# Mutating a minibinder against a mycobacterial flavin-nucleotide-binding protein

The target was a flavin-nucleotide-binding protein from Mycobacteriaceae: MTPDSQPVTLLEKYESWTLLSSAKLGRLVVVIDGKPEIFPINFVTQRGTVLFRTAEGTKLFGAVVSDQVLFEADDYNDIGGWSVVVRGAAQVLSTSVEIDEADGAGLYPWIPTLKLHYVRIIPAQITGRRFVFGREPDGGHVPG

The starting design was a helical minibinder of 73 residues: NKEKEIKKDLNDVIMAISDVLMSGKENDKEELKKKIKEFIKKYGLDEKEVLKRLKKLGVDEEYYEVIKEVLNQ

The predicted pose of the binder on its target:
Amino acid sequence: MTPDSQPVTLLEKYESWTLLSSAKLGRLVVVIDGKPEIFPINFVTQRGTVLFRTAEGTKLFGAVVSDQVLFEADDYNDIGGWSVVVRGAAQVLSTSVEIDEADGAGLYPWIPTLKLHYVRIIPAQITGRRFVFGREPDGGHVPG
Amino acid sequence: NKEKEIKKDLNDVIMAISDVLMSGKENDKEELKKKIKEFIKKYGLDEKEVLKRLKKLGVDEEYYEVIKEVLNQ
């Protein structure tokens, strides 16, 4: 019996959050003036949310408050990898309680001369996928 | 304005739902129930309106299951 494996499988929600927690860099998609824009962000997870900082005066900061953003992070090696997509609302934290909680999350330091704001992505949906990379069928390369 | 405040406080409810989904602990379920009741009272809403707003956001099906469990539905 040759076992087969699915090249792509869906992850359980808890596993998706666990994998996401292991990464530091992700990609945030925001619609600005009807067009999707993508921004690399350094992030952490906290209480089932994605947390990052953005600076006043940037294009992202001006557009980040939204009912609908997409966030994706992934990692991989020679055997396979994973990708997690979060869809949800993004909001700028403004109260001392929210900021104190975010301060405990261990987000990497930023350049201190920028005025930074915490942004939290509150998930509506999370979808995790695991990939298994396969070998090419015959070990050689055939154009075509 | 009031709708902006409602949306911001609803995010706190959603975070409490996430706490339940991550842990399943009875304390987290009781905290969620408290937050839903406080949210309803603060804005003069009802439980149906909370579910309606969550459905508009398109939350994962598990979010509804947690809410129904916590509210005895």
């Amino acid at each position: 019996m040759t076992p087969d494996s699915q090249p792509v499988t869906l992850l359980e929600k808890y596993e998706s959050w666990t994998l996401l927690s292991s990464a530091k860099l992700g990609r945030l998609v925001v619609v600005i003036d009807g067009k999707p824009e993508i921004f690399p962000i350094n992030f952490v997870t906290q209480r089932g949310t994605v947390l990052f900082r953005t600076a006043e005066g940037t294009k992202l900061f001006g557009a980040v408050v939204s009912d609908q953003v997409l966030f994706e992070a992934d990692d991989y090696n020679d055997i396979g990898g994973w990708s997690v997509v979060v869809r949800g609302a993004a909001q700028v934290l403004s109260t001392s309680v929210e900021i104190d909680e975010a301060d405990g999350a261990g987000l990497y330091p930023w350049i201190p001369t920028l005025k930074l704001h915490y942004v939290r992505i509150i998930p509506a949906q999370i979808t995790g996928r695991r990939f298994v990379f396969g070998r090419e069928p015959d070990g050689g390369h055939v154009p075509g | 304005n009031k709708e902006k405040e409602i949306k911001k406080d609803l995010n706190d409810v959603i975070m409490a739902i996430s706490d339940v989904l991550m842990s399943g602990k009875e304390n987290d379920k009781e905290e969620l129930k408290k937050k839903i009741k406080e949210f309803i009272k603060k804005y003069g809403l009802d439980e149906k309106e909370v579910l309606k707003r969550l459905k508009k956001l398109g939350v994962d099906e598990e979010y509804y299951e947690v809410i129904k469990e916590v509210l005895n539905q």

The site on the target comprised strands carrying Thr49, Arg87, Gln91 and Ile122 to Ile126, a loop carrying Arg47 and Gly48, and helices carrying Lys13, Trp17 and Glu98. The binder met it mainly with helix 1 and the region around the loop joining helices 3 and 4.

All structures and outcomes here were computed, and none was checked by experiment. Each step mutated the best design so far, called the reference, and was judged against it.

## Step 1: Asn11Leu + Ser18Asp

Versus the starting reference, the Asn11Leu + Ser18Asp variant was predicted to be much the weaker binder. Binder Asn11 had hydrogen-bonded to target Gln91 and rested on target Ile122, while binder Ser18 had grazed target Arg47, Gly48 and Pro123. The variant could not be placed reliably. Losing the amide or crowding a charge into the interface may have been responsible.

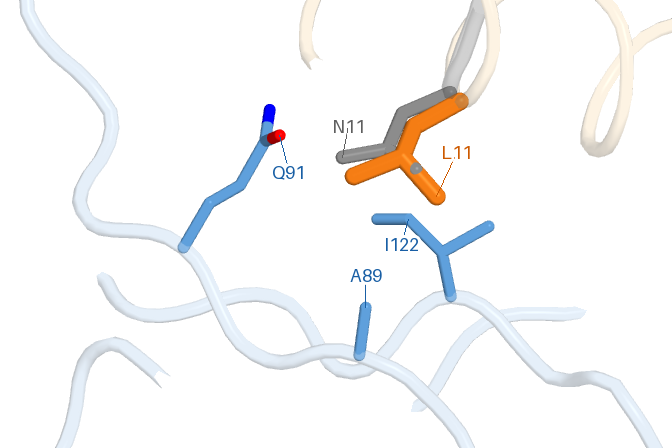
Asn11Leu is overlaid on the earlier pose, with the old side chain gray, the new one orange, and target Ala89, Gln91 and Ile122 blue. Here and below, any dashes link polar atoms that lie close in one sampled model; the discussion ignores those that don't recur across predictions.

## Step 2: Val59Ala

The Val59Ala variant, set against the reference, was modelled as a weaker binder. In the binder's loop, Val59 had packed against target Ala124, and with alanine no dependable binding arrangement emerged. The branched side chain probably helped seat the loop on the target strand.

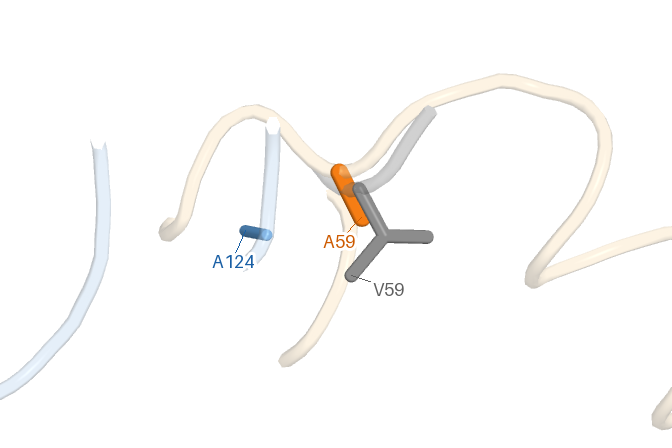
Val59Ala is shown beside target Ala124.

## Step 3: Met22Ile + Ile36Val

The Met22Ile + Ile36Val form performed better than the reference in the prediction, and both mutations were carried forward. On binder helix 1, Ile22 lay against target Trp17 as methionine had, whereas position 36 on helix 2 made no lasting target contact with either side chain. Binder Ser18 gained a hydrogen bond to the backbone of target Gly48, and binder Tyr63 gained packing with target Ala124. The less flexible isoleucine may have suited the indole ring, but neither mutation was tested alone.

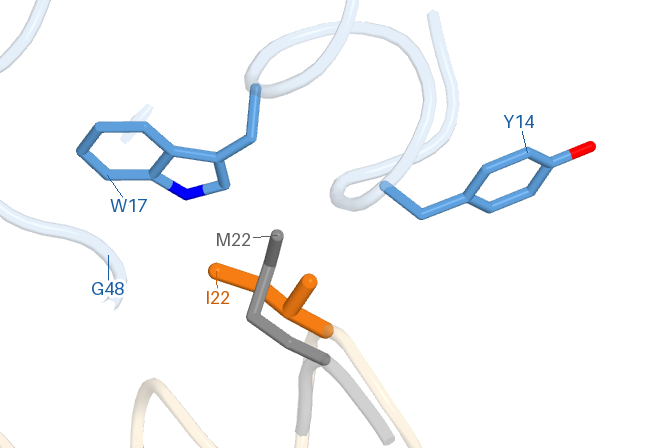
Met22Ile is shown with target Tyr14, Trp17 and Gly48.

## Step 4: Met15Ile

Versus the reference, Met15Ile was predicted to be the stronger binder, and it was kept. On binder helix 1, Met15 had touched target Arg47, Thr49, Arg120 and Ile122; isoleucine reached all but Arg120. Binder Glu62 gained a salt bridge to target Lys13, and the backbone of binder Gly58 bonded to target Gln125, although binder Leu57 and Gly58 lost backbone bonds to target Arg87. A compact hydrophobic group perhaps filled the patch at less cost in flexibility.

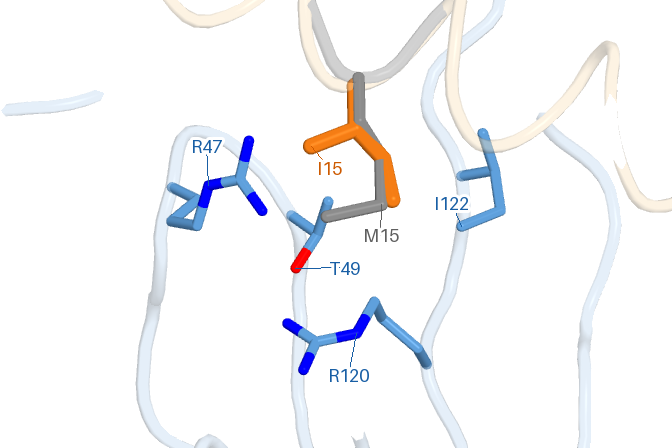
Met15Ile is shown among target Arg47, Thr49, Arg120 and Ile122.

## Step 5: Lys7Gln + Asp19Met

The Lys7Gln + Asp19Met variant, set against the reference, was computed to bind more strongly and became the new reference. Binder helix 1 gave up salt bridges from Lys7 to target Asp67 and from Asp19 to target Arg47. Gln7 found no steady partner, Met19 still packed against that arginine, and binder Asn11 recovered its hydrogen bond to target Gln91. Exposed salt bridges often contribute little, and methionine may have suited the arginine's aliphatic stem, although the two mutations' effects were not separated.

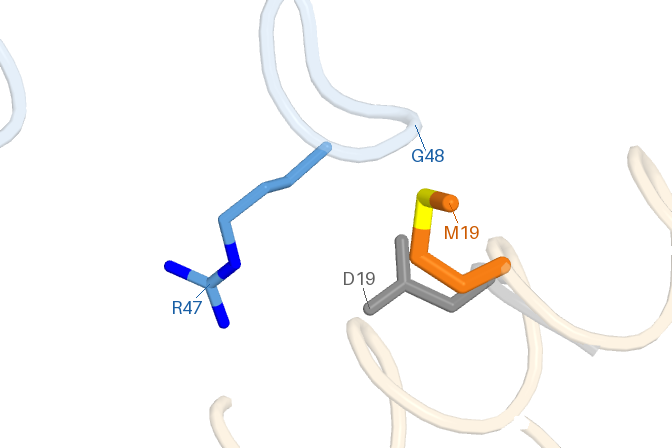
Asp19Met is shown with target Arg47 and Gly48.

## Step 6: Lys8Asn

The Lys8Asn form was predicted to perform on a par with the reference and was not adopted. On binder helix 1, Lys8 had formed a salt bridge with target Glu98. Asparagine only brushed target Gln91, which lost its hydrogen bond to binder Asn11. Neither polar interaction therefore seemed essential.

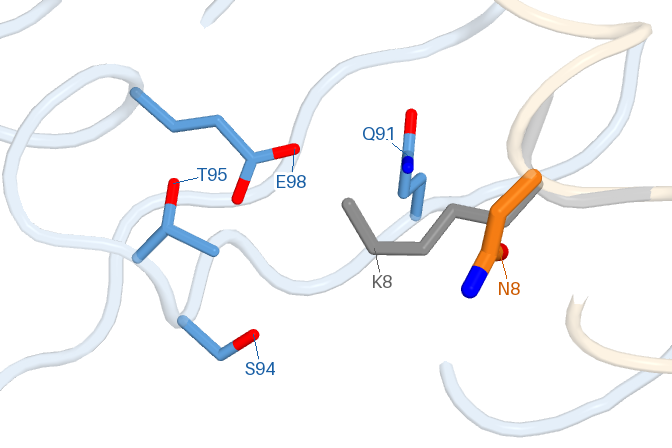
Lys8Asn is shown near target Gln91, Ser94, Thr95 and Glu98.

## Step 7: Gly58His

Versus the reference, Gly58His was expected to bind about equally well, so glycine stayed. The backbone of this binder loop residue kept its hydrogen bond to target Gln125 but lost the one to target Arg87, which had reappeared in the reference. Binder Tyr63 gained packing with target Ile126. A position working through its backbone may have had little use for a side chain.

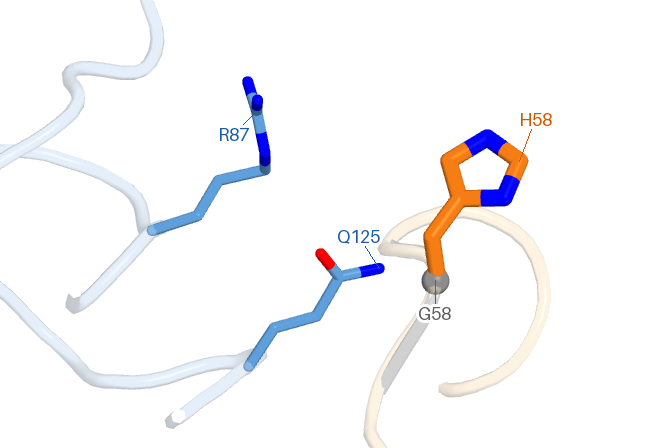
Gly58His is shown with target Arg87 and Gln125.

## Step 8: Ile15Asp

The Ile15Asp variant, set against the reference, was modelled as a far weaker binder. Binder Ile15 had covered target Thr49 and Ile122; aspartate kept the latter contact and formed a salt bridge with target Arg47. Along the same helix, binder Asn11 lost its hold on target Gln91 and Ile122, and binder Ser18 lost its bond to target Gly48. The new ion pair apparently could not repay the cost of pressing a carboxylate onto a largely nonpolar patch.

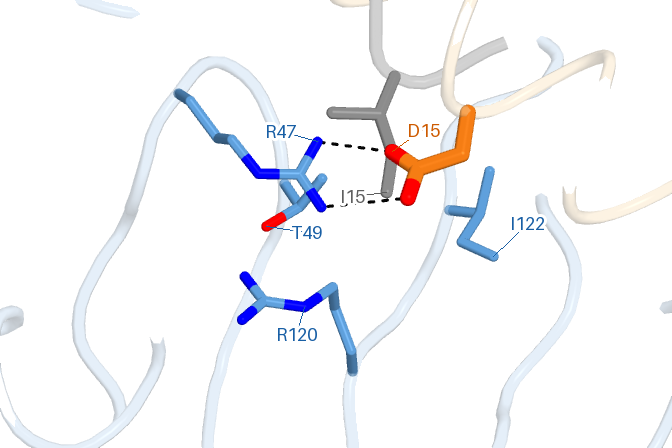
Ile15Asp is shown among target Arg47, Thr49, Arg120 and Ile122.

## Step 9: Ile15Asp + Met19Ile

The Ile15Asp + Met19Ile form performed far worse than the reference in the calculation. Binder Ile19 leaned on target Arg47 as methionine had, and binder Asp15 again paired with that arginine. The hydrogen bonds of binder Asn11 and Ser18 again disappeared. Given step 8, aspartate was the likely cause, and isoleucine at position 19 did not rescue it.

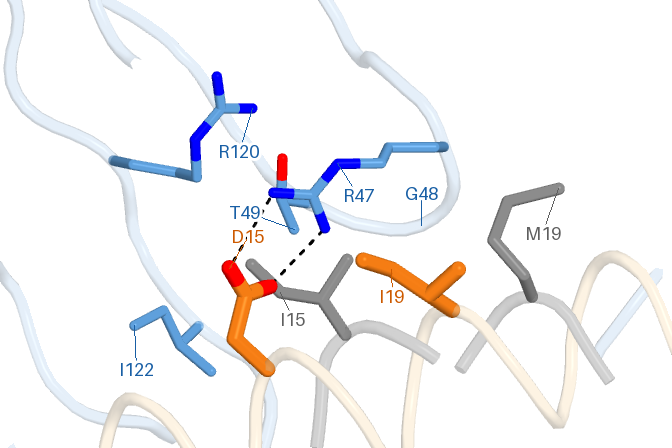
Ile15Asp + Met19Ile is shown with target Arg47, Gly48, Thr49, Arg120 and Ile122.

## Step 10: Ser18Leu

Versus the reference, Ser18Leu was predicted to bind far more weakly. Ser18, on binder helix 1, had nestled against target Gly48 and hydrogen-bonded to its backbone. The leucine variant yielded no trustworthy complex. So close an approach probably required a small side chain, which would also fit the result with aspartate in step 1.

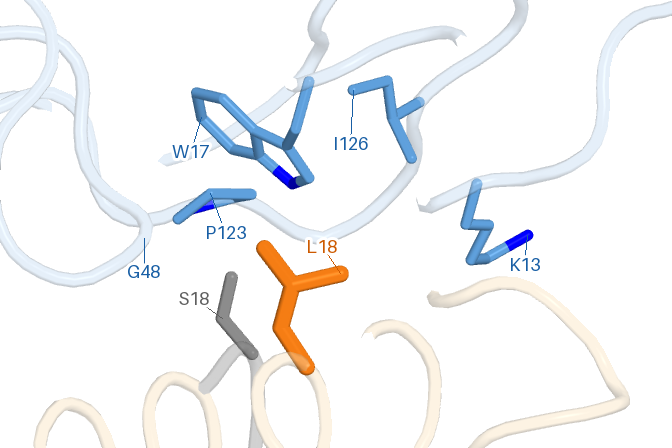
Ser18Leu is shown with target Lys13, Trp17, Gly48, Pro123 and Ile126.

## Step 11: Lys8Leu + Glu62Asp

The Lys8Leu + Glu62Asp variant, set against the reference, was computed to be a much weaker binder. Binder Lys8 had paired with target Glu98, and Glu62 on binder helix 4 with target Lys13. The variant's position on the target was uncertain. Leucine removed a charge and aspartate shortened the reach of another, but their shares in the decline could not be distinguished.

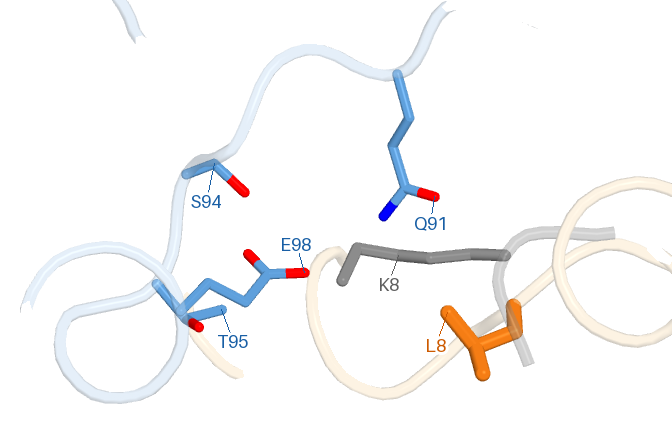
Lys8Leu is overlaid on the earlier pose near target Gln91, Ser94, Thr95 and Glu98.

## Step 12: Lys8Tyr

Against the target, the Lys8Tyr form was predicted to perform far worse than the reference. Tyrosine removed the charge that had paired with target Glu98, and no convincing pose remained. Because asparagine had been tolerated at this binder position, the missing salt bridge was an insufficient explanation. A bulky, less polar group may have fitted poorly, as leucine possibly did in step 11.

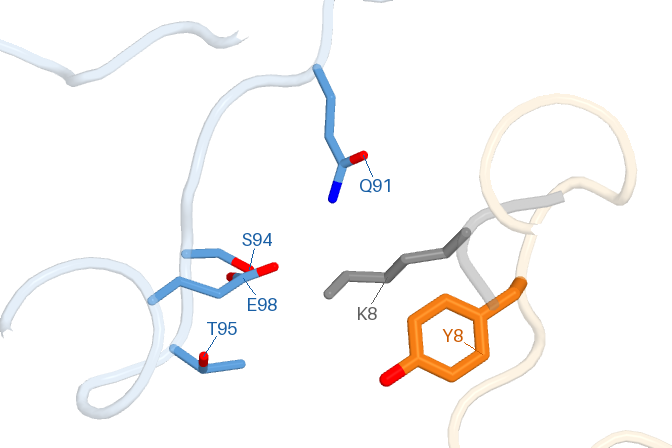
Lys8Tyr is overlaid on the earlier pose near target Gln91, Ser94, Thr95 and Glu98.

## Step 13: Tyr63Thr

Versus the reference, Tyr63Thr was expected to be much the weaker binder. On binder helix 4, Tyr63 had lain against target Pro123 and Ala124 and hydrogen-bonded to the proline's backbone. Threonine bonded to target Lys13 instead. Binder Asp60 lost its packing with that lysine and its bond to the backbone of target Ile126, while binder Glu62 came near the like charge of target Glu12. The replacement thus seemed to disturb its neighbours as well.

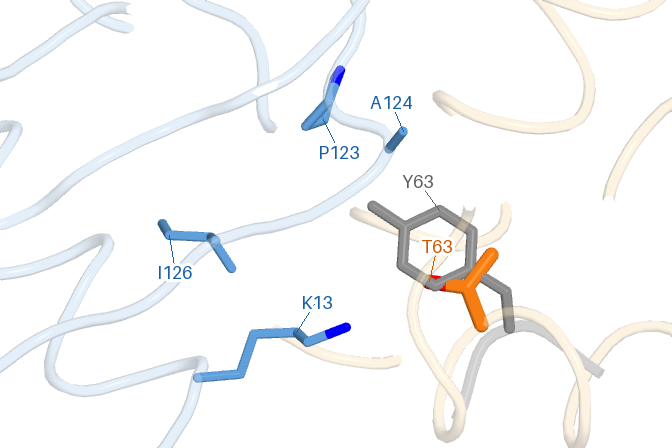
Tyr63Thr is shown with target Lys13, Pro123, Ala124 and Ile126.

## Step 14: Tyr63Val

The Tyr63Val variant, set against the reference, was modelled as a weaker binder. Valine made no persistent contact in place of tyrosine's with target Pro123 and Ala124. Together with step 13, this suggested that short, branched side chains lacked the reach needed at this binder position, whether polar or not.

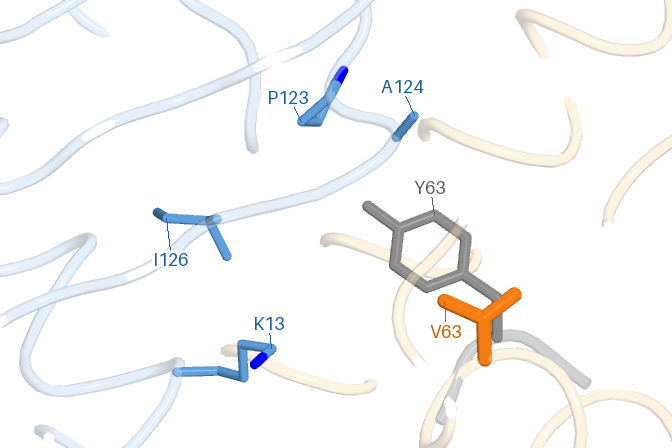
Tyr63Val is shown with target Lys13, Pro123, Ala124 and Ile126.

## Step 15: Leu21Phe + Leu57Phe

The Leu21Phe + Leu57Phe form performed worse than the reference in the prediction. On binder helix 1, Phe21 retained leucine's contact with target Lys13. On binder helix 3, position 57 switched its backbone hydrogen bond from target Arg87 to Gln68 and added packing with target Ala89, Ile122 and Ala124. However, binder Ser18 lost its hydrogen bond, and binder Asp60 its packing with target Lys13 and Gln125. One or both rings may have shifted the binder at the expense of existing contacts.

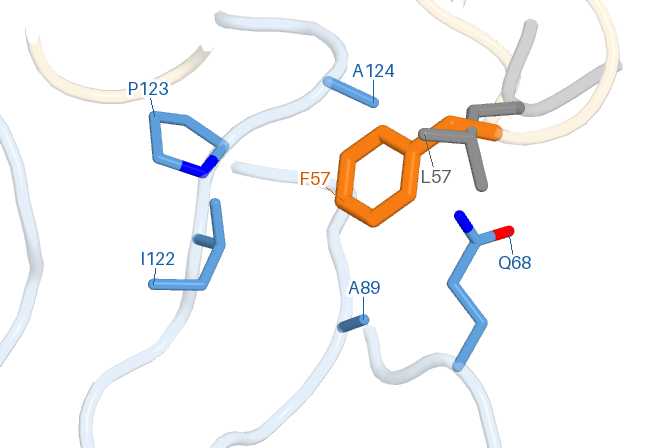
Leu57Phe is shown with target Gln68, Ala89, Ile122, Pro123 and Ala124.

## Step 16: Ile22Lys + Asp60Leu

Versus the reference, Ile22Lys + Asp60Leu was predicted to bind far more weakly. Binder Ile22 had rested on target Trp17. Asp60, in the binder's loop, had formed a salt bridge with target Lys13, a backbone-to-backbone hydrogen bond with target Ala124, and a bond to the backbone of target Ile126. The variant had no reliable placement. Leucine could not replace the carboxylate, and lysine put a charge into a hydrophobic contact; either might have sufficed.

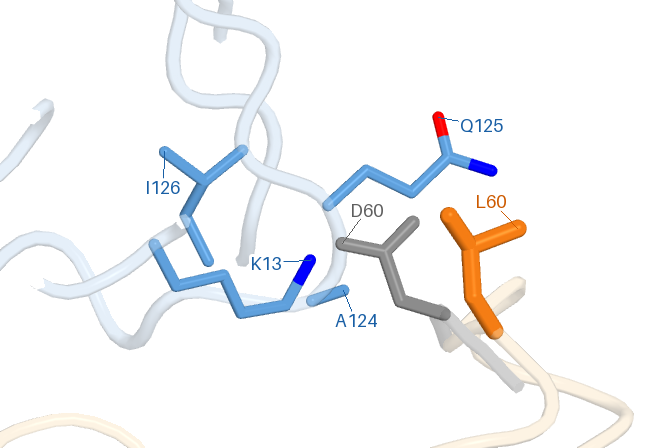
Asp60Leu is overlaid on the earlier pose with target Lys13, Ala124, Gln125 and Ile126.

## Step 17: Leu21Ala

The Leu21Ala variant, set against the reference, was computed to be a far weaker binder. Binder Leu21 had packed against target Lys13, whereas alanine scarcely reached target Lys13 and Tyr14. Binder Asp60 and Tyr63 also lost their hydrogen bonds to the backbones of target Ile126 and Pro123, respectively. Leucine's bulk probably supported this neighbouring polar network.

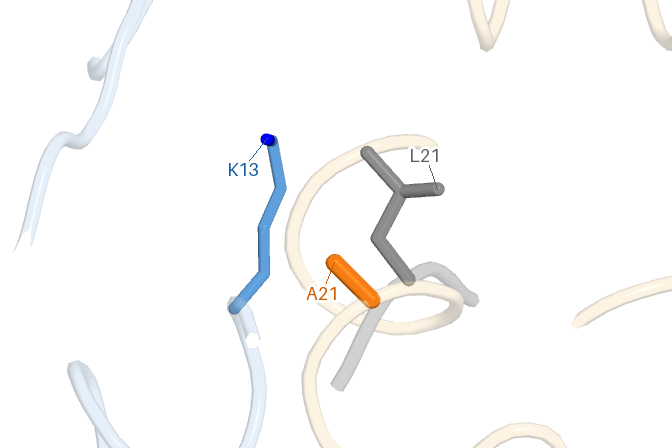
Leu21Ala is shown beside target Lys13.

## The final design

The best design was the reference established in step 5, carrying Lys7Gln + Met15Ile + Asp19Met + Met22Ile + Ile36Val. It was predicted to bind far better than the starting design, and its interface was modelled with confidence.

Its sequence was: NKEKEIQKDLNDVIIAISMVLISGKENDKEELKKKVKEFIKKYGLDEKEVLKRLKKLGVDEEYYEVIKEVLNQ

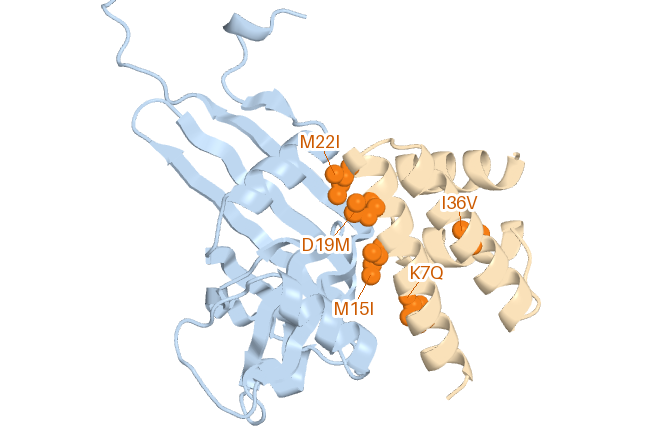
The final complex is shown with the target pale blue, the binder pale orange, and side chains that differ from the start as orange spheres.

## What the target asked of a binder

Along binder helix 1, the predictions favored medium-sized hydrophobic side chains, most clearly Ile15 against target Thr49 and Ile122, and Leu21 against target Lys13. Binder Met19 on target Arg47 and binder Ile22 on target Trp17 fitted the pattern, although each arrived with another mutation. In their midst, the small Ser18 was preferred beside the backbone of target Gly48. Binder Asn11 and Ile14 completed this face against target Ile122.

In the binder's loop and helix 4, the predictions favored Val59 against target Ala124 and the long aromatic Tyr63 against target Pro123. The best design also kept backbone hydrogen bonds from binder positions 57 and 58, and the acidic Asp60 and Glu62 facing target Lys13, though neither acid was mutated alone.

The predictions argued against a negative charge at binder position 15, bulky replacements at 8 or 18, smaller side chains at 21, 59 or 63, and phenylalanines at 21 and 57 together. Overall, they favored well-fitted hydrophobic packing that preserved hydrogen bonds to the target's backbone over added salt bridges or added bulk.